# Designing a minibinder against a Corynebacterium DUF306 protein

The target was a DUF306 domain-containing protein from Corynebacterium.

Target sequence: MRRALPAASLLVLTACAPAPSWQVVSVRADEDLPATKMSPARVRIDDHSFAGTTGCADISGVYDGDTDVTLSQVQVGDPGDCAGWARHTHDQLTELIVDGAALHLTRPADYELVLVDADGRTVRLMR

Starting binder sequence: GIVTYKVGGLVIEYDKNTKDMFINPEDPEEFDKKYGPEEAIKKIIKIHRELKEKIKKNPEFVENEEEFKKVVLKILNQ

Predicted complex (target, then binder):
Amino acid sequence: MRRALPAASLLVLTACAPAPSWQVVSVRADEDLPATKMSPARVRIDDHSFAGTTGCADISGVYDGDTDVTLSQVQVGDPGDCAGWARHTHDQLTELIVDGAALHLTRPADYELVLVDADGRTVRLMR
Amino acid sequence: GIVTYKVGGLVIEYDKNTKDMFINPEDPEEFDKKYGPEEAIKKIIKIHRELKEKIKKNPEFVENEEEFKKVVLKILNQ
Repeated sequence: MRRALPAASLLVLTACAPAPSWQVVSVRADEDLPATKMSPARVRIDDHSFAGTTGCADISGVYDGDTDVTLSQVQVGDPGDCAGWARHTHDQLTELIVDGAALHLTRPADYELVLVDADGRTVRLMR
Repeated sequence: GIVTYKVGGLVIEYDKNTKDMFINPEDPEEFDKKYGPEEAIKKIIKIHRELKEKIKKNPEFVENEEEFKKVVLKILNQ
């Protein structure tokens, strides 16, 4: 038990409850393109960090602030051959969710988040 | 546990432990064709809100498959 290898294998550090998981319900990052529709894009948000999927690639990062948030450490995986509807969502999300993005957060309900930038581009999340 | 219902071309998943809800069309292209892309999004958002509010008022609502699906279909037919 005090040997390093077995302890590392035996330590399953689990949170008492998983962090809330949000579905990206809509994104409008470009006024000339149609709004996205609900997709497999999901983001888990916990203690100033987020991690999830665009539906095409992993996405993660951190944020600072509560109502006016600034994103940093944003990482987006390689979407590969992802195409069509899922790629449209991915492209719009990753246009908005970038290092240094400044977003205003509102909570229309405890199960709904709306992020808006200075240009009026939006991401709506629901759980 | 997780409750999953298929209704009106939607798959609705609700995790009773986390209270997370996910709503997705079975066939997004067909769903958008039926309602129009903008209206489809609005209907799904409205369904999500209505379902969450009913569950908040009465947690047992999610166990009543018939009433759950009635709420969804009512909104889809508006």

All structures and binding outcomes here were predicted by a computer model, and none was measured.

## Variant 1

D20->E + F22->Y + E53->D was predicted to diminish binding sharply, so the starting design remained the current lead. In the binder's third strand, D20 had hydrogen-bonded to the backbone of target S21 and formed a salt bridge with target R127, while F22 lay against target S21, Q23 and R42. Binder E53, in helix 2, had hydrogen-bonded to target Y111. The variant could not be placed reliably on the target, leaving the cause unresolved.

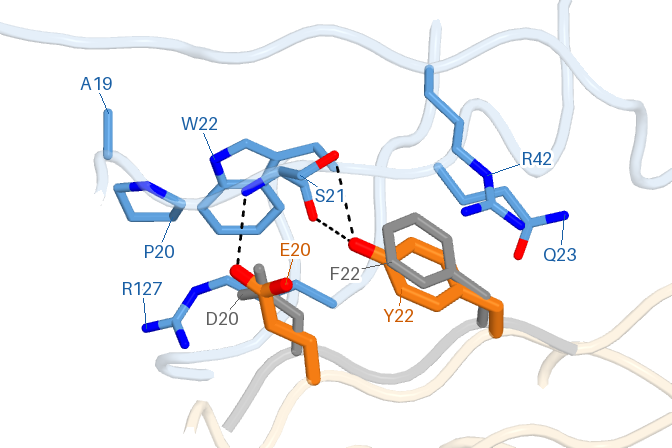
Binder D20->E + F22->Y near target S21, Q23, R42 and R127, with old side chains gray, new ones orange and target residues blue. Each close-up shows one of several predicted models, with close polar atoms joined by dashes; the description keeps to bonds found in a majority of the models.

## Variant 2

With K52->Q, the modelled interaction became much stronger, and this variant became the current lead. The helix 2 lysine had rested against target Y111 and R127 and hydrogen-bonded to the latter's backbone. Glutamine kept that bond and the tyrosine contact but no longer pressed against the arginine. Removing a positive charge beside target R127 plausibly relieved repulsion.

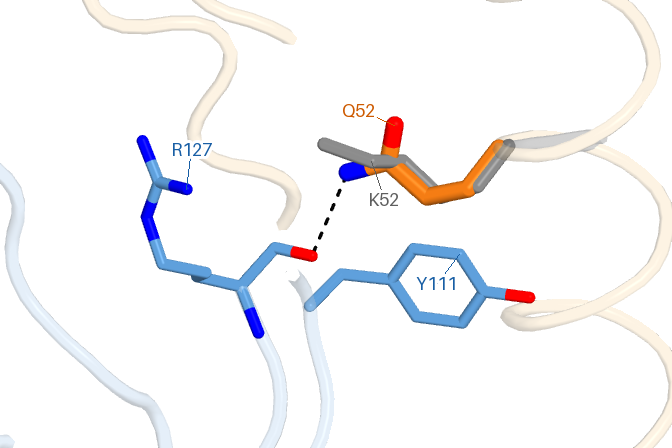
Binder K52->Q beside target Y111 and R127.

## Variant 3

D20->S + H48->K + E60->K scored above the current lead, and all three mutations were carried forward. Binder S20 kept the contacts with target S21 but lost the salt bridge. In helix 2, H48 had contacted target M126 and R127; lysine instead lay along target Q23, V25 and M126, hydrogen-bonding to Q23 and the M126 backbone. Binder position 60, in helix 3, made no lasting contact in either form. The lysine's reach may explain the gain, although it was not tested alone.

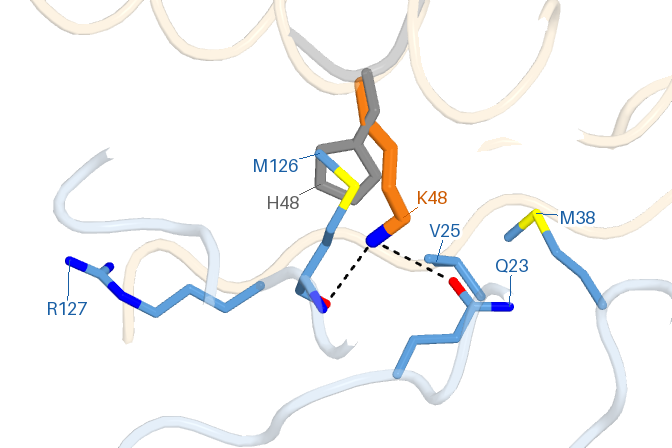
Binder H48->K among target Q23, V25, M38, M126 and R127.

## Variant 4

The modelled interaction weakened greatly with K19->Q + D32->L + R49->L, which was discarded. Binder position 19, in strand 3, kept its backbone hydrogen bond to target R127. In helix 1, L32 traded a salt bridge with target K37 for contact with target M38 and W85. In helix 2, L49 touched target M126, giving up the arginine's contact with target Y111 and salt bridge with target E112. The new hydrophobic contacts apparently did not repay the combined losses.

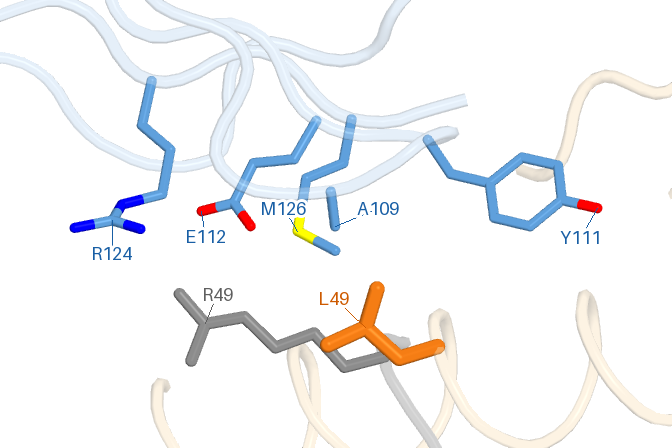
Binder R49->L near target Y111, E112, R124 and M126.

## Variant 5

K19->N + I44->M + E53->D left predicted binding about the same and was not kept. Binder N19 preserved the bond to target R127, as expected for a backbone interaction. In helix 2, M44 reached target M38 where isoleucine had lacked a stable partner, and the shorter D53 still hydrogen-bonded to target Y111. This tolerance suggests that the trouble in variant 1 came from its strand mutations.

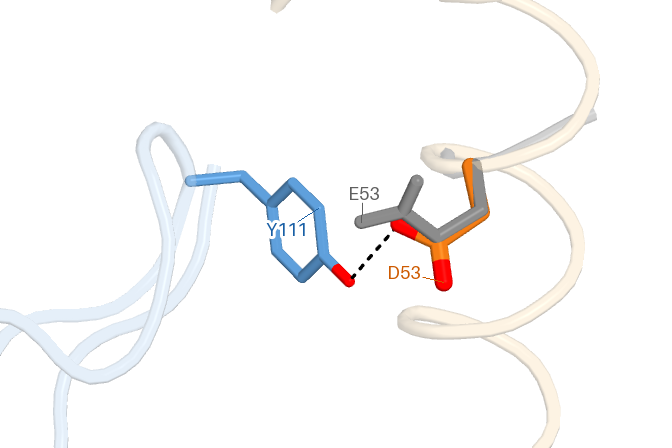
Binder E53->D beside target Y111.

## Variant 6

E29->D + D32->N + K48->E scored far below the current lead and was dropped. Binder position 29, in helix 1, only grazed target W85 before and after, while N32 touched target K37 without the salt bridge. Binder E48 retained contact with target M126 but lost both of the lysine's hydrogen bonds and its packing against target Q23 and V25. Binder S20 also let go of target S21. The charge reversal was the likeliest cause, though not an isolated one.

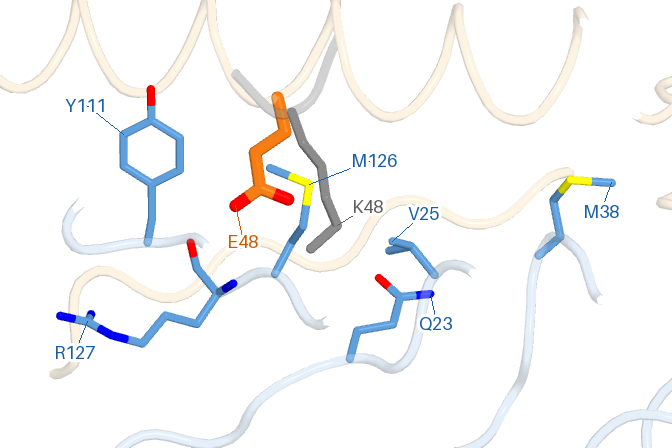
Binder K48->E near target Q23, V25, M126 and R127.

## Variant 7

I44->A + R49->Q + Q52->L was expected to diminish binding greatly, and the current lead stood. Binder A44 touched target M38, while Q49 abandoned target Y111 and E112 for M126. Binder L52 leaned on target Y111 and R127, but its nonpolar side chain could not supply glutamine's hydrogen bond. Binder I45 also lost contact with target R124 and M126, suggesting a disturbance spread along helix 2.

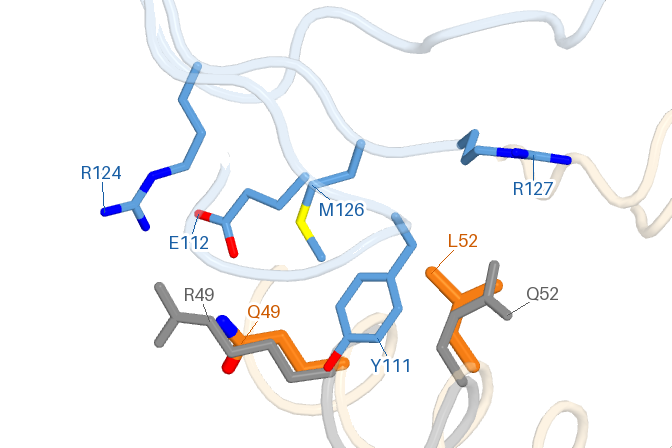
Binder R49->Q + Q52->L near target Y111, E112, M126 and R127.

## Variant 8

Y5->R scored level with the current lead and was not adopted. Neither residue at this strand 1 position engaged the target consistently, which probably explains why the added charge mattered little.

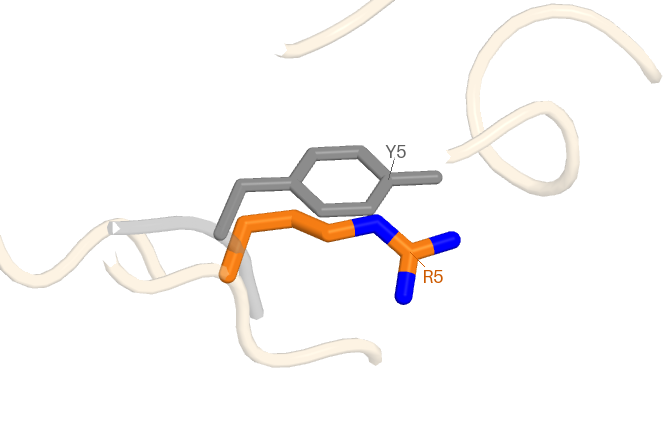
Binder Y5->R, with no target residue near enough to be drawn.

## Variant 9

Predicted binding held steady with Q52->S, and glutamine stayed. Serine still touched target Y111 but lost the hydrogen bond to the backbone of target R127, while binder T18 gained a backbone bond to that residue. The result fitted the idea that variant 2 had benefited mainly from removing lysine.

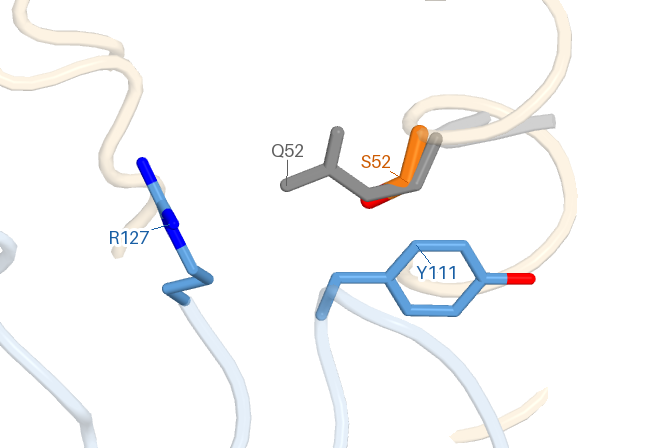
Binder Q52->S beside target Y111 and R127.

## Variant 10

P28->S + E38->N + R49->I made little difference to the modelled interaction and was set aside. Binder S28, in helix 1, lost proline's faint contacts, and N38, in helix 2, lost a salt bridge with target R28. Binder I49 gave up the bridge to target E112 but lay against target Y111 and M126. That bridge therefore seemed dispensable. Unlike leucine and glutamine at this position, isoleucine preserved the tyrosine contact, which may matter more.

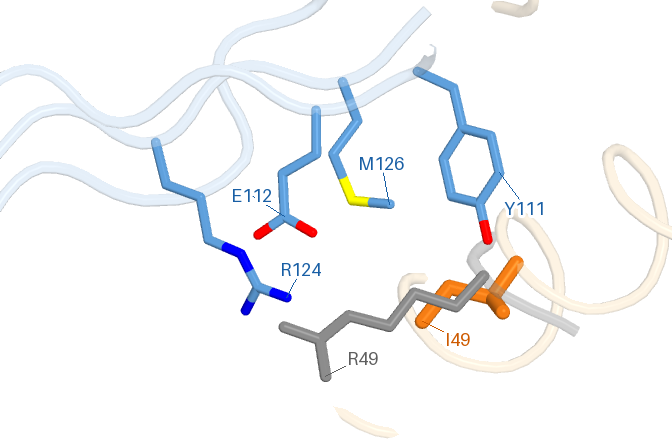
Binder R49->I near target Y111, E112, R124 and M126.

## Variant 11

N24->L was predicted to boost binding and joined the current lead. The strand 3 asparagine had hydrogen-bonded to target Q23, whereas leucine settled against target M38, S39 and P40. Methionine and proline offer nonpolar surface, and covering it was probably worth more than a hydrogen bond for which water could compete.

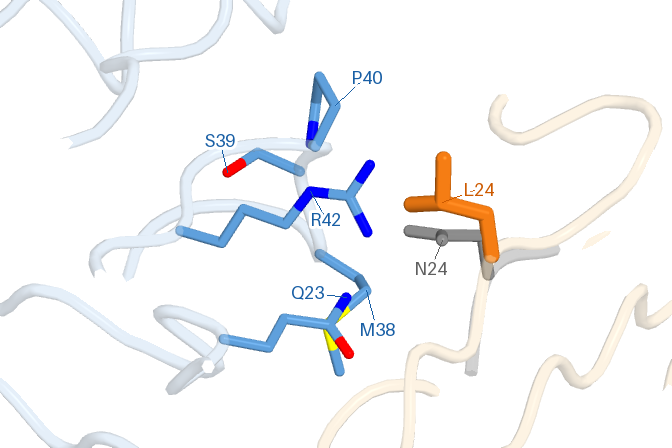
Binder N24->L near target Q23, M38, S39 and P40.

## Variant 12

F22->L scored about the same as the new current lead, so phenylalanine remained. Its ring had spanned target Q23, P40 and R42, of which leucine reached only Q23. The wider aromatic contact apparently added little.

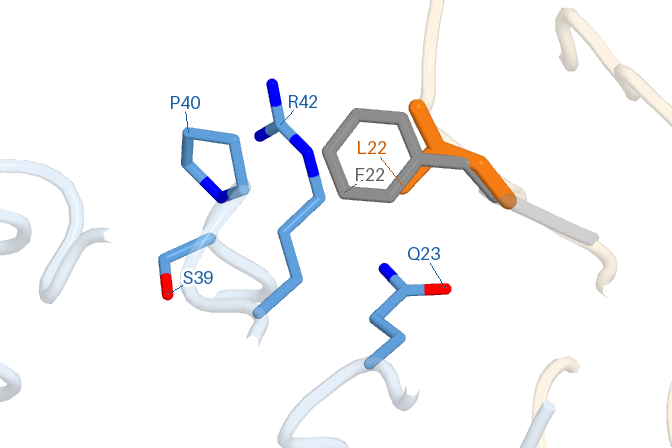
Binder F22->L near target Q23, S39, P40 and R42.

## Variant 13

With I41->F, the modelled interaction was essentially unchanged, and the mutation was not retained. In helix 2, isoleucine had touched target K37, and the larger ring added target V25 and M38. The contacts did not explain why this extra packing brought no gain.

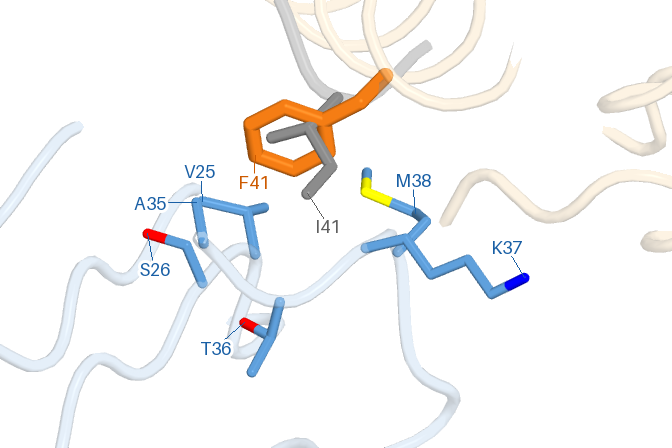
Binder I41->F near target V25, K37 and M38.

## Variant 14

I23->T neither boosted nor diminished predicted binding appreciably, and isoleucine stayed. Both residues hydrogen-bonded to target Q23 through the backbone of strand 3, an interaction that should depend little on the side chain.

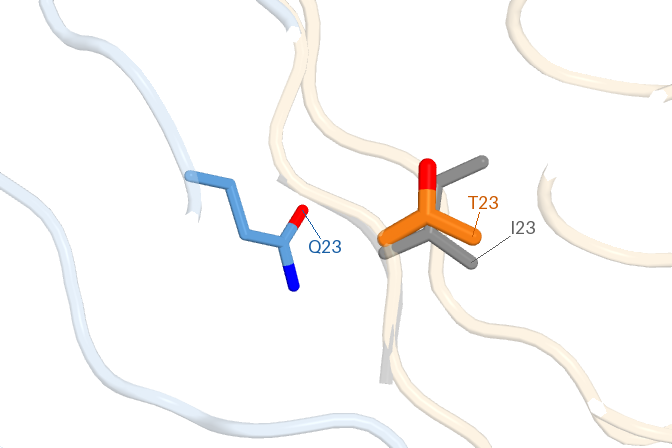
Binder I23->T beside target Q23.

## Variant 15

D32->Q scored on a par with the current lead and was not taken up. Glutamine lost the salt bridge with target K37 but still lay against it and also reached target W85. Losing this bridge alone was thus unlikely to explain variants 4 and 6.

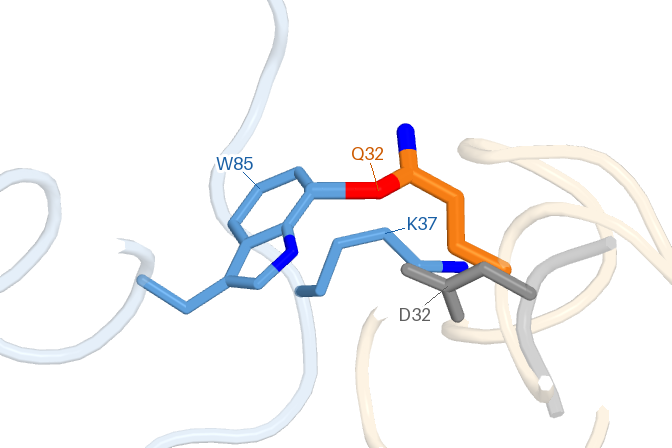
Binder D32->Q near target K37 and W85.

## Variant 16

S20->L made the modelled interaction far weaker and was rejected. Leucine touched target S21, W22, Q23 and R42 but could not reproduce serine's hydrogen bond to the target S21 backbone. The bonds from binder K19 to target R127 and from binder K48 to target M126 also disappeared. The bulkier side chain probably crowded the site and shifted its neighbors.

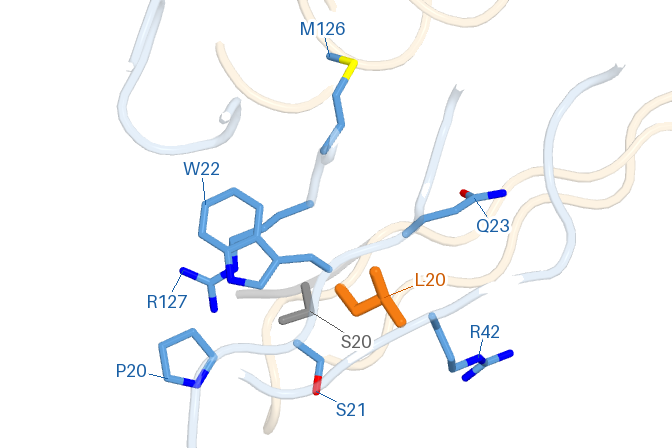
Binder S20->L among target S21, W22, Q23, R42 and R127.

## Variant 17

D32->E brought no clear change in predicted binding, and aspartate remained. Glutamate kept both the packing and the salt bridge with target K37, whose flexible side chain could presumably accommodate the extra length.

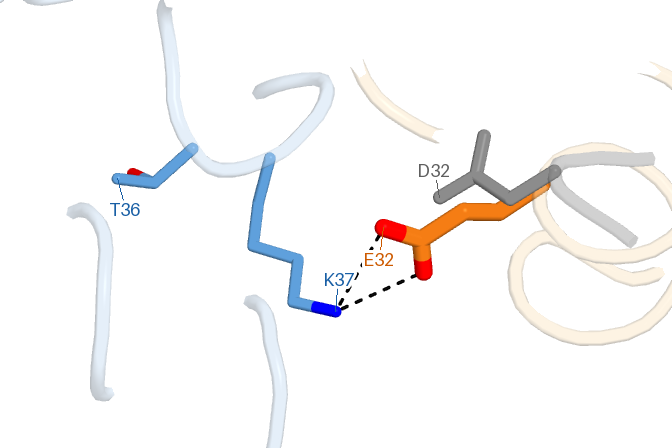
Binder D32->E near target T36 and K37.

## The final design and what the target wants

The best design was variant 11, which carried D20->S + N24->L + H48->K + K52->Q + E60->K. It scored far above the starting binder, and its interface was predicted with confidence.

Final binder sequence: GIVTYKVGGLVIEYDKNTKSMFILPEDPEEFDKKYGPEEAIKKIIKIKRELQEKIKKNPKFVENEEEFKKVVLKILNQ

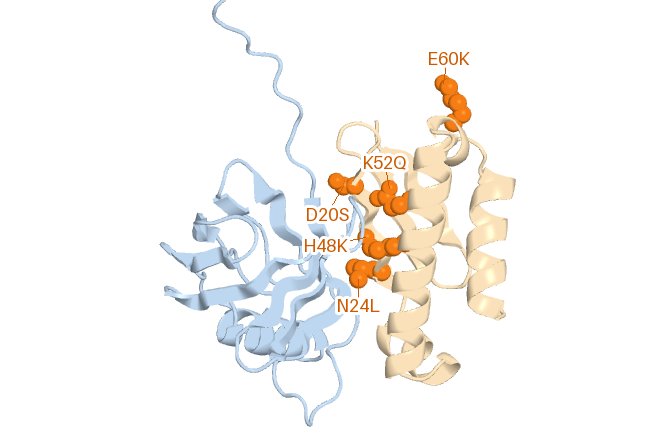
The final complex, with the target pale blue, the binder pale orange and side chains that differ from the start as orange spheres.

The predictions favored an interface carried by the binder's third strand and second helix. Along the strand, positions 19 and 23 bonded to target R127 and Q23 through their backbones and tolerated other side chains. Position 20 was best kept small and able to hydrogen-bond to target S21. Position 22 accepted phenylalanine or leucine, and position 24 benefited from hydrophobic leucine against the target's M38 to P40 loop.

Along the helix, binder I41, I44 and I45 covered target K37, M38, V25 and M126. Lysine appeared to suit position 48, reaching target Q23 and M126, although that evidence came from combined mutations. Position 52 favored a neutral polar residue, glutamine or serine, beside target R127. Positions 49 and 53 tolerated replacements that kept contact with target Y111.

The predictions argued against bulk at binder position 20, lysine at 52 and, less certainly, a negative charge at 48. The salt bridges from positions 32 and 49 appeared replaceable, and larger hydrophobic residues at 41 and 44 offered no evident advantage.